# A helical minibinder for human dual specificity protein phosphatase 9

The starting design is a 63-residue minibinder that lays two helices against the phosphatase domain of human dual specificity protein phosphatase 9. All complexes described here are computed models, and the binding outcomes are predicted from them rather than measured.

Target sequence: FPVQILPNLYLGSARDSANLESLAKLGIRYILNVTPNLPNFFEKNGDFHYKQIPISDHWSQNLSRFFPEAIEFIDEALSQNCGVLVHCLAGVSRSVTVTVAYLMQKLHLSLNDAYDLVKRKKSNISPNFNFMGQLLDFERSLRL

Starting binder sequence: SWSPRRRAQFAELVRQVLTVRRIFLDALAELPGDGEEARRQRARYKAQFARFVARQVARFRNQ

Here is the predicted structure of the unmutated complex.
């Protein structure tokens, strides 16, 4: 089941993104898919806005180059008073990384504080340390 | 023999490693089970953290 991080901001798995009942219940109309090859299950029916960030959960991947467009997509959803689901396969690494980046920029939180906010809402997270290195670089760019 | 700037770069390296180490230990504590798969998962996570530290040290050396 998607986990609420902020009002209208949800974190979840691929299974969550395939569950139309849950998406409708939470008012989710925006889906940020942080995987290279998982489908956007309801893209064709036109009821959902999709963005796909084609990044695998791997040491060599550069996820931070997508932070600006991911943040813009989340902001668009929230400006429309719509729910946004940020998901990857298991909802523990890629989607967590993007969510932490959003919190850092939007709420002016350090990496530690943004991570702790997510951890309090979803205890089962295990982000990739290559992505943690990218979040450290992002923190410096935001002058946090 | 280090300049003040170089000492600050080293202090930042230490801060970054300790920050990620805290996240690593927290995530490691949440990994379930005591079986062979759980052991493999913990070993992979430890190796990832070691690789991160090595990468940060290399970046510092190349500054």
């Amino acid at each position: 089941f998607p986990v609420q991080i902020l009002p209208n901001l949800y974190l979840g798995s691929a299974r969550d993104s395939a569950n139309l009942e849950s998406l409708a219940k939470l008012g989710i109309r925006y889906i940020l898919n942080v995987t290279p090859n998982l489908p956007n299950f309801f893209e064709k029916n036109g009821d959902f806005h999709y963005k796909q960030i084609p990044i695998s959960d791997h040491w060599s991947q550069n996820l931070s180059r997508f932070f600006p467009e991911a943040i813009e997509f989340i902001d668009e959803a929230l400006s429309q008073n719509c729910g946004v689901l940020v998901h990857c396969l298991a909802g523990v690494s890629r989607s967590v990384t993007v969510t932490v980046a959003y919190l850092m920029q939007k709420l002016h939180l350090s990496l530690n504080d943004a991570y702790d906010l997510v951890k309090r809402k979803k205890s089962n997270i295990s982000p990739n340390f290559n992505f943690m290195g990218q979040l450290l670089d992002f923190e410096r760019s935001l002058r946090l | 023999s280090w300049s003040p700037r170089r000492r600050a770069q080293f202090a930042e390296l230490v801060r970054q490693v300790l920050t990620v180490r805290r996240i690593f230990l927290d995530a490691l504590a949440e990994l379930p089970g005591d079986g062979e798969e759980a052991r493999r998962q913990r070993a992979r996570y430890k190796a990832q953290f070691a690789r991160f530290v090595a990468r940060q040290v290399a970046r510092f050396r190349n500054q």

Binder residues V20, F24, Y45, Q48, F49 and F52 gather around target F129, and the nonpolar contact extends over target M132 and L136. Around this patch, binder R15, R22, D26 and R59 form salt bridges with target E139, D116, K119 and D137, respectively.

Each mutant is made from, and compared with, the best design so far, called the parent. All mutations are in the binder, and residues numbered above 100 belong to the target.

## 1. F49L and R55K

In helix 2, F49 rests against F129, while R55 lies on target W59 and hydrogen-bonds to N130. The double mutation is predicted to weaken binding and is not kept. L49 only grazes F129, K55 only grazes N130, and binder R51 loses target W59. Both shorter side chains may lack the necessary reach.

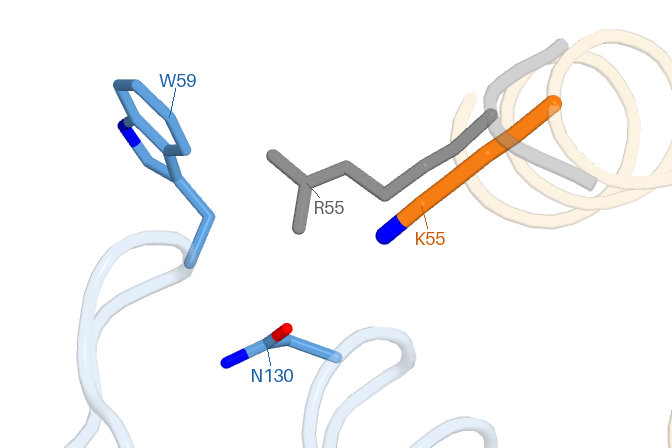
R55K, with the old side chain in gray, the new one in orange and target W59 and N130 in blue. Each close-up shows one of several predicted models, with close polar atoms joined by dashes; the description keeps to bonds found in a majority of the models.

## 2. Y45L

Y45, in helix 2, contacts S126 and F129. With leucine here, predicted affinity rises, and the mutant becomes the parent. L45 keeps only the F129 contact, and binder V20 loses M132 and L136. A compact nonpolar side chain may fit better beside F129, although the contacts alone do not explain the gain.

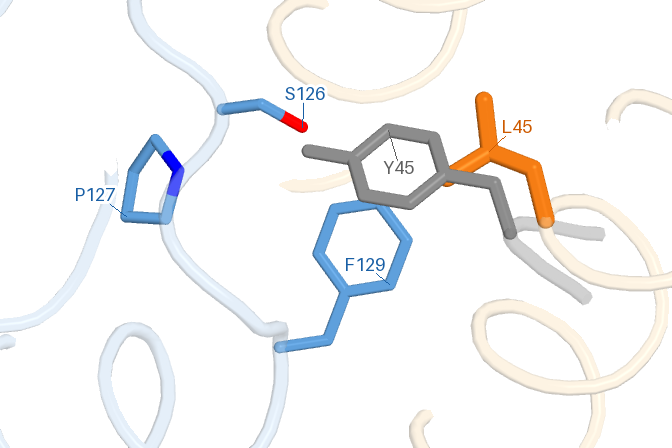
Y45L beside target S126, P127 and F129.

## 3. E30D and G35S

E30 in helix 1 forms a salt bridge with K119, whereas loop residue G35 has no lasting target contact. Predicted binding is essentially unchanged, and the parent stays. D30 preserves the bridge and S35 remains unengaged, suggesting that either acidic side chain can serve K119.

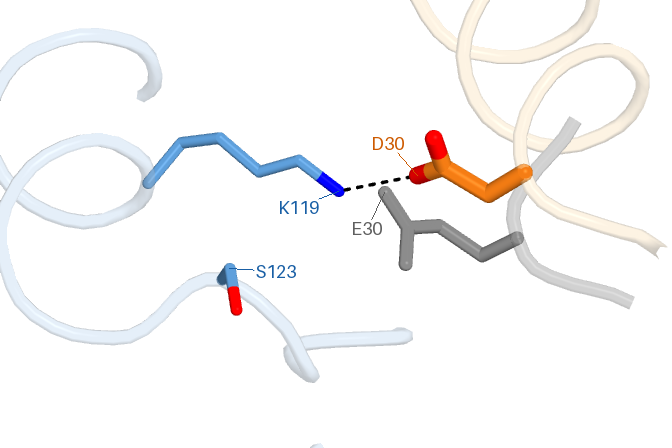
E30D near target K119 and S123.

## 4. T19V

T19, in helix 1, sits against L136. Replacing its hydroxyl with a methyl group leaves predicted affinity about level, so the parent is retained. V19 brushes L111 and N112 instead, apparently an even exchange of contacts.

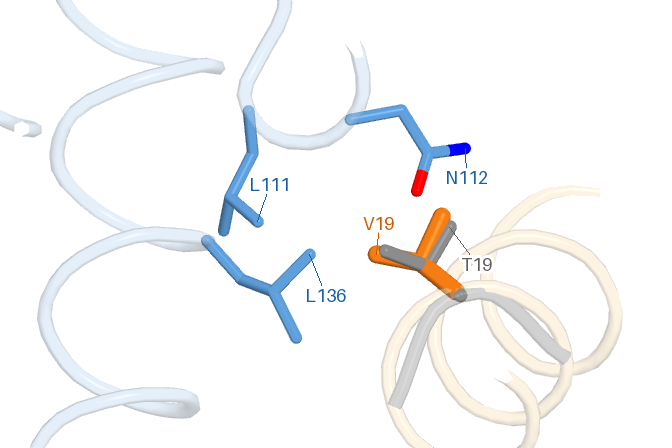
T19V with target L111, N112 and L136.

## 5. Q16V and R59W

Q16 in helix 1 touches L136, and R59 in helix 2 pairs with D137. By the model, this mutant is much less likely to bind, and it is dropped. V16 still meets L136, but the new tryptophan finds no stable partner. Binder R51 also loses target W59, and R55 its hydrogen bond to N130. Removing the salt bridge may loosen helix 2, though the two mutations are not separated.

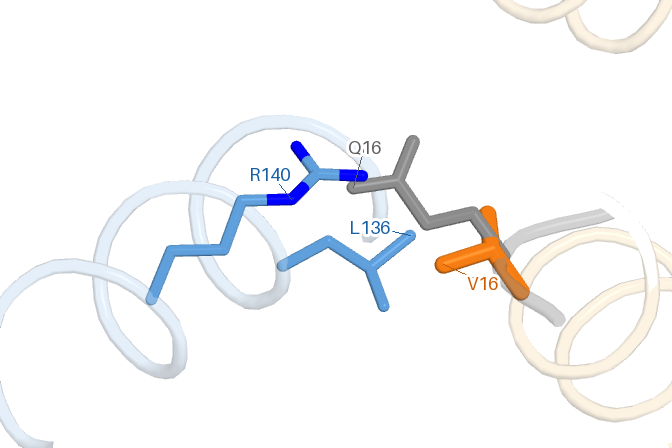
Q16V near target L136 and R140.

## 6. F52I and R59N

In helix 2 of the parent, F52 spans F129 and L136, and R59 bridges to D137. Predicted binding is weaker, so neither mutation is kept. I52 contacts F129 and G133, while neutral N59 only skims D137 and R140. Binder R51 and R55 lose the same contacts as in mutant 5. In helix 1, Q16 gains a hydrogen bond to R140 and T19 meets L111, but E12 approaches the like-charged E139. Poorer charge pairing plausibly contributes.

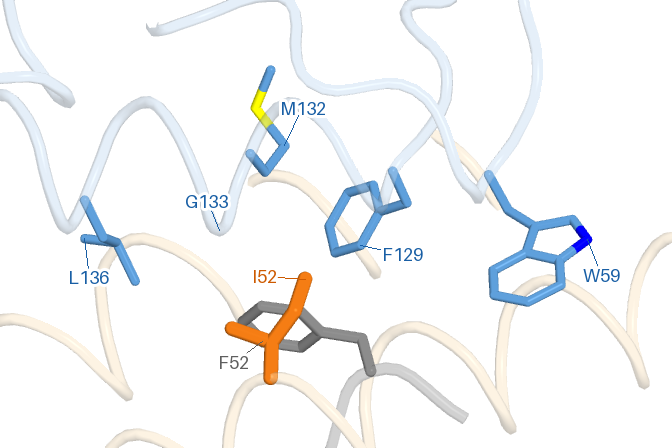
F52I among target W59, F129, M132, G133 and L136.

## 7. F24T and R51F

F24 in helix 1 leans on F129, and R51 in helix 2 on target W59. Predicted affinity falls sharply, and the parent stands. T24 still reaches F129, but F51 makes no sustained contact and binder R55 loses its bond to N130. Thinner coverage of F129 and the lost tryptophan contact could both matter.

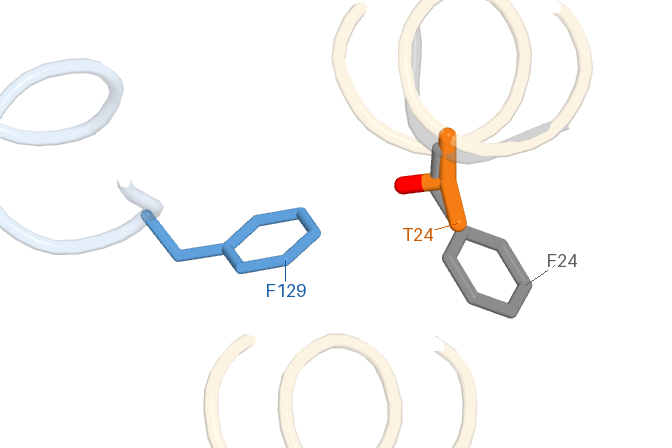
F24T next to target F129.

## 8. T19V and F52L

T19 and F52 approach L136 from different helices, and F52 also touches F129. Together the mutations are predicted to strengthen binding, and both are carried forward. V19 settles against L111 and N112, and L52 against F129, M132 and G133. Binder V20 shifts from F129 to L136, I23 gains F129, and Q48 trades its packing against F129 for a hydrogen bond to that residue's backbone, while R55 releases N130.

Because T19V alone is neutral on the same parent, the gain probably comes from F52L or from the combination. Leucine may let the helices seat better than the bulkier ring does.

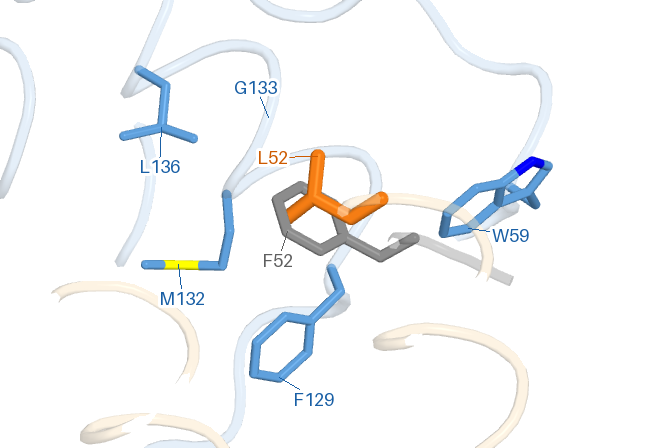
F52L among target W59, F129, M132, G133 and L136.

## 9. E12L

E12, in helix 1, now lies close to the similarly charged E139. The mutation is predicted to weaken binding greatly and is discarded. L12 rests on R140, and new hydrogen bonds link binder Q16 to E139 and R140, and D26 to Y115. However, binder E30 loses K119, and Q48 loses both target W59 and the F129 backbone. These distant losses may outweigh any relief of charge repulsion.

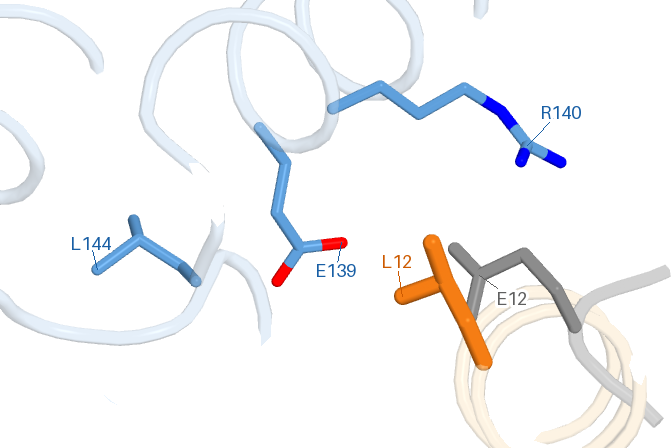
E12L with target E139, R140 and L144.

## 10. Q16N and V20G

Q16 and V20, a turn apart in helix 1, both contact L136. Predicted binding is far weaker, leaving the parent in place. N16 keeps L136, but G20 makes only a glancing contact with F129. Binder R22 and D26 gain Y115, yet the R15 and E30 salt bridges break, Q48 leaves target W59, and R59 nears the positive R140. Glycine probably leaves a cavity and destabilizes the helix, though its effect is not isolated.

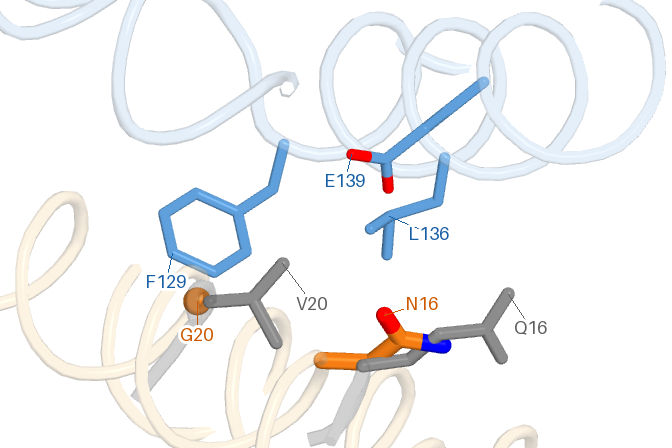
Q16N and V20G near target F129, L136 and E139.

## 11. D26Q and Q56L

D26 in helix 1 has no persistent partner in this parent, and Q56 in helix 2 lies against L136. The model makes this mutant more likely to bind, and it becomes the parent. Q26 lightly contacts Y115 and K119, and L56 stays on L136. Binder I23 loses F129, L52 loses M132, and R55 loses a hydrogen bond to the G133 backbone. Leucine plausibly suits the nonpolar L136 better than an amide does, but either mutation could supply the gain.

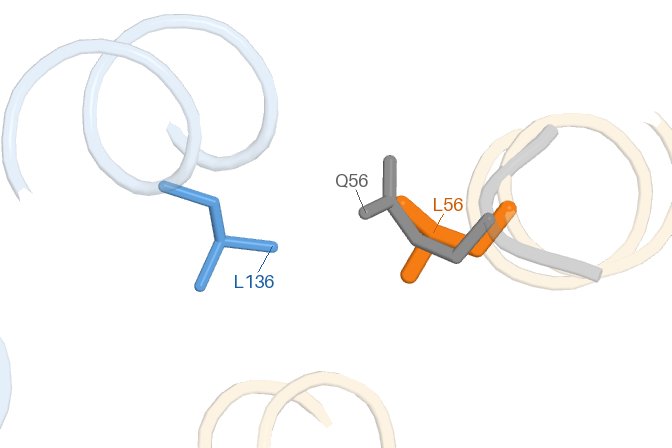
Q56L beside target L136.

## 12. Q16N and A47R

Q16 touches L136, while A47 in helix 2 does not engage the target. Predicted affinity hardly moves, and the parent is kept. N16 retains L136, R47 finds no partner, and binder R15 loses its bridge to E139. This tolerance of Q16N, albeit in a different background, points toward V20G as the main liability in mutant 10.

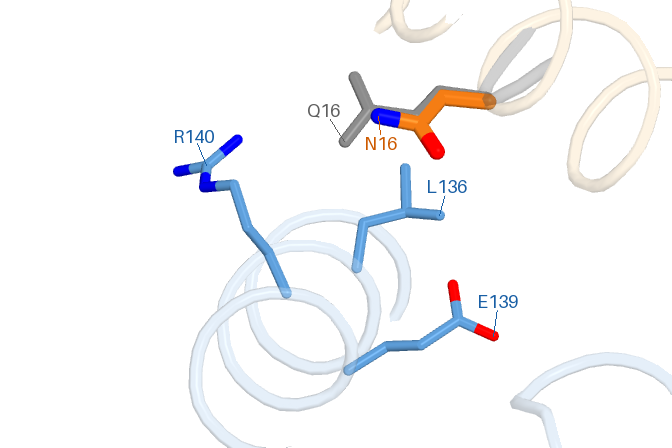
Q16N with target L136, E139 and R140.

## 13. E12L

In the current parent, E12 forms a salt bridge with R140. Predicted binding is about the same with leucine, which is not adopted. L12 lies against R140, perhaps replacing the charge pair with comparable packing. The distant losses of mutant 9 do not recur, so the cost of this mutation appears to depend on the surrounding sequence.

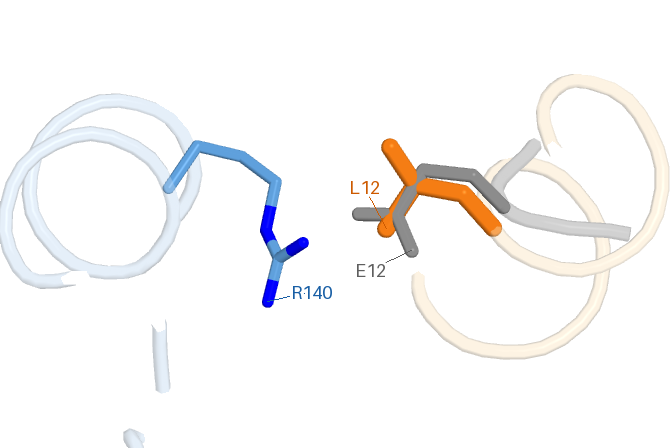
E12L next to target R140.

## 14. R44S and N62A

Neither R44 nor N62, both in helix 2, holds a contact with the target. The mutations make no appreciable difference to predicted affinity and are not retained. S44 and A62 are equally uninvolved, which probably explains the tolerance.

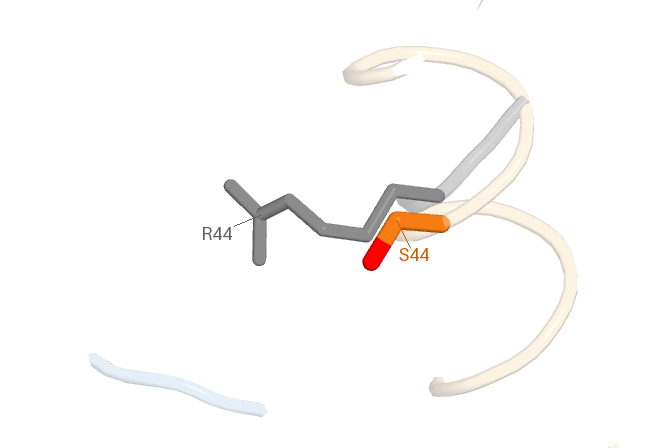
R44S, with no target residue near enough to be drawn.

## 15. R15I and R59Y

R15 and R59 tie the two helices to E139 and D137, respectively. Predicted affinity falls steeply, and the parent remains. Both salt bridges vanish: I15 has no partner, and Y59 leans on R140. Binder Q48 also loses target W59. New contacts from binder I23 to F129 and from R55 to G133 seem unable to replace the charge pairing.

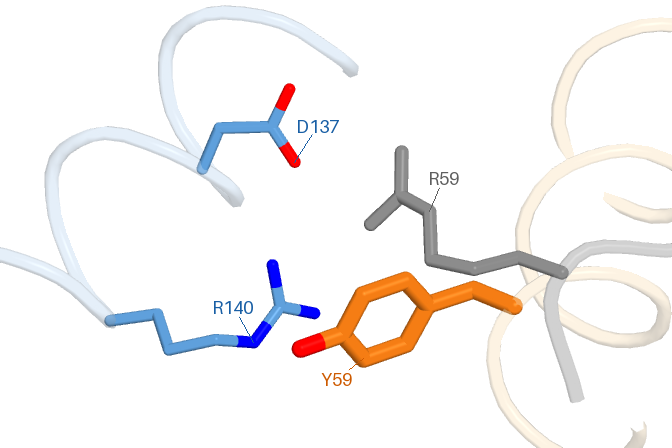
R59Y near target D137 and R140.

## 16. Q26W and E30W

In helix 1, Q26 brushes Y115 and K119, and E30 pairs with K119. The mutant is far less likely to bind, by the model, and is set aside. W26 covers Y115, D116 and K119, W30 meets S123 and N124, and binder L52 regains M132. However, the salt bridge is gone and Q48 loses target W59. Bulky rings may shield this polar edge from water without satisfying its charges.

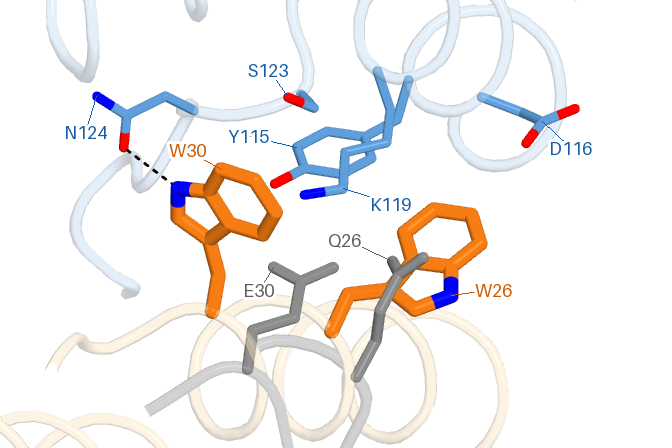
Q26W and E30W with target Y115, D116, K119, S123 and N124.

## 17. Q48I and L52F

In helix 2, Q48 contacts target W59 and N128 and hydrogen-bonds to the F129 backbone, while L52 sits on F129 and G133. Predicted binding is much weaker, and the mutant is not kept. The model cannot place this binder reliably, so its new contacts are unknown. Isoleucine cannot form glutamine's side-chain hydrogen bond, and phenylalanine reverses a change from mutant 8, so either could contribute.

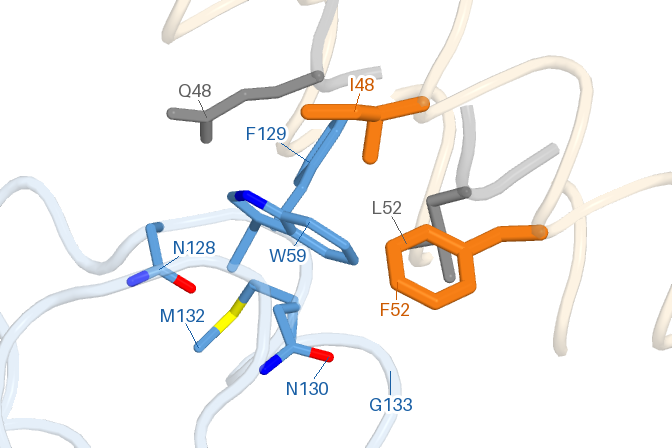
L52F and Q48I with target W59, N128, F129, N130, M132 and G133.

## The final design and what the target favors

The best design is mutant 11, which carries T19V, D26Q, Y45L, F52L and Q56L. Its predicted binding is far stronger than that of the starting design, and its interface is modelled with confidence.

Final binder sequence: SWSPRRRAQFAELVRQVLVVRRIFLQALAELPGDGEEARRQRARLKAQFARLVARLVARFRNQ

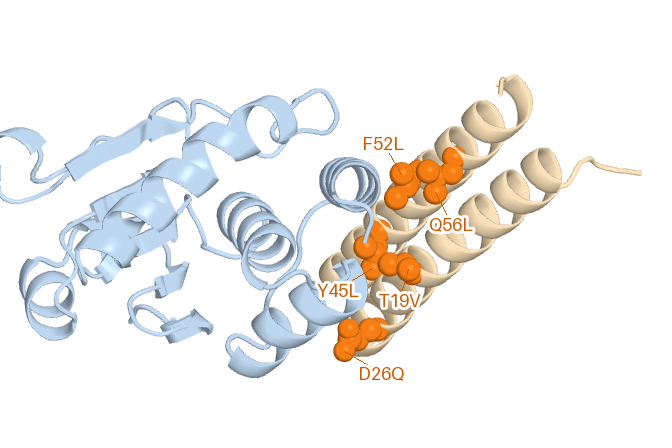
The final complex, with the target in pale blue, the binder in pale orange and side chains that differ from the start as orange spheres.

The predictions favor a nonpolar core over target F129, M132 and L136, supplied by binder V20, I23, F24, L45, F49, L52 and L56. Leucine is preferred to tyrosine at position 45, and leucines at 52 and 56 each belong to a favorable pair of mutations. Smaller is not always better: mutants that shrink V20, F24 or F49 have weaker predicted binding, although each carries a second change.

Around the core, the predictions favor complementary charges, with arginines at binder positions 15, 22 and 59 facing target E139, D116 and D137, and an acidic residue at 30 facing K119. Binder Q48, R51 and R55 add long polar side chains that reach target W59, the F129 backbone and N130. Every mutant that replaces one of these three or R59 fares worse, again always alongside another mutation.

The changes to avoid, by the model, are glycine in the core and aromatic residues in place of the charged side chains at the rim. The substitutions tried at the noncontacting positions 35, 44, 47 and 62 offer no evident benefit.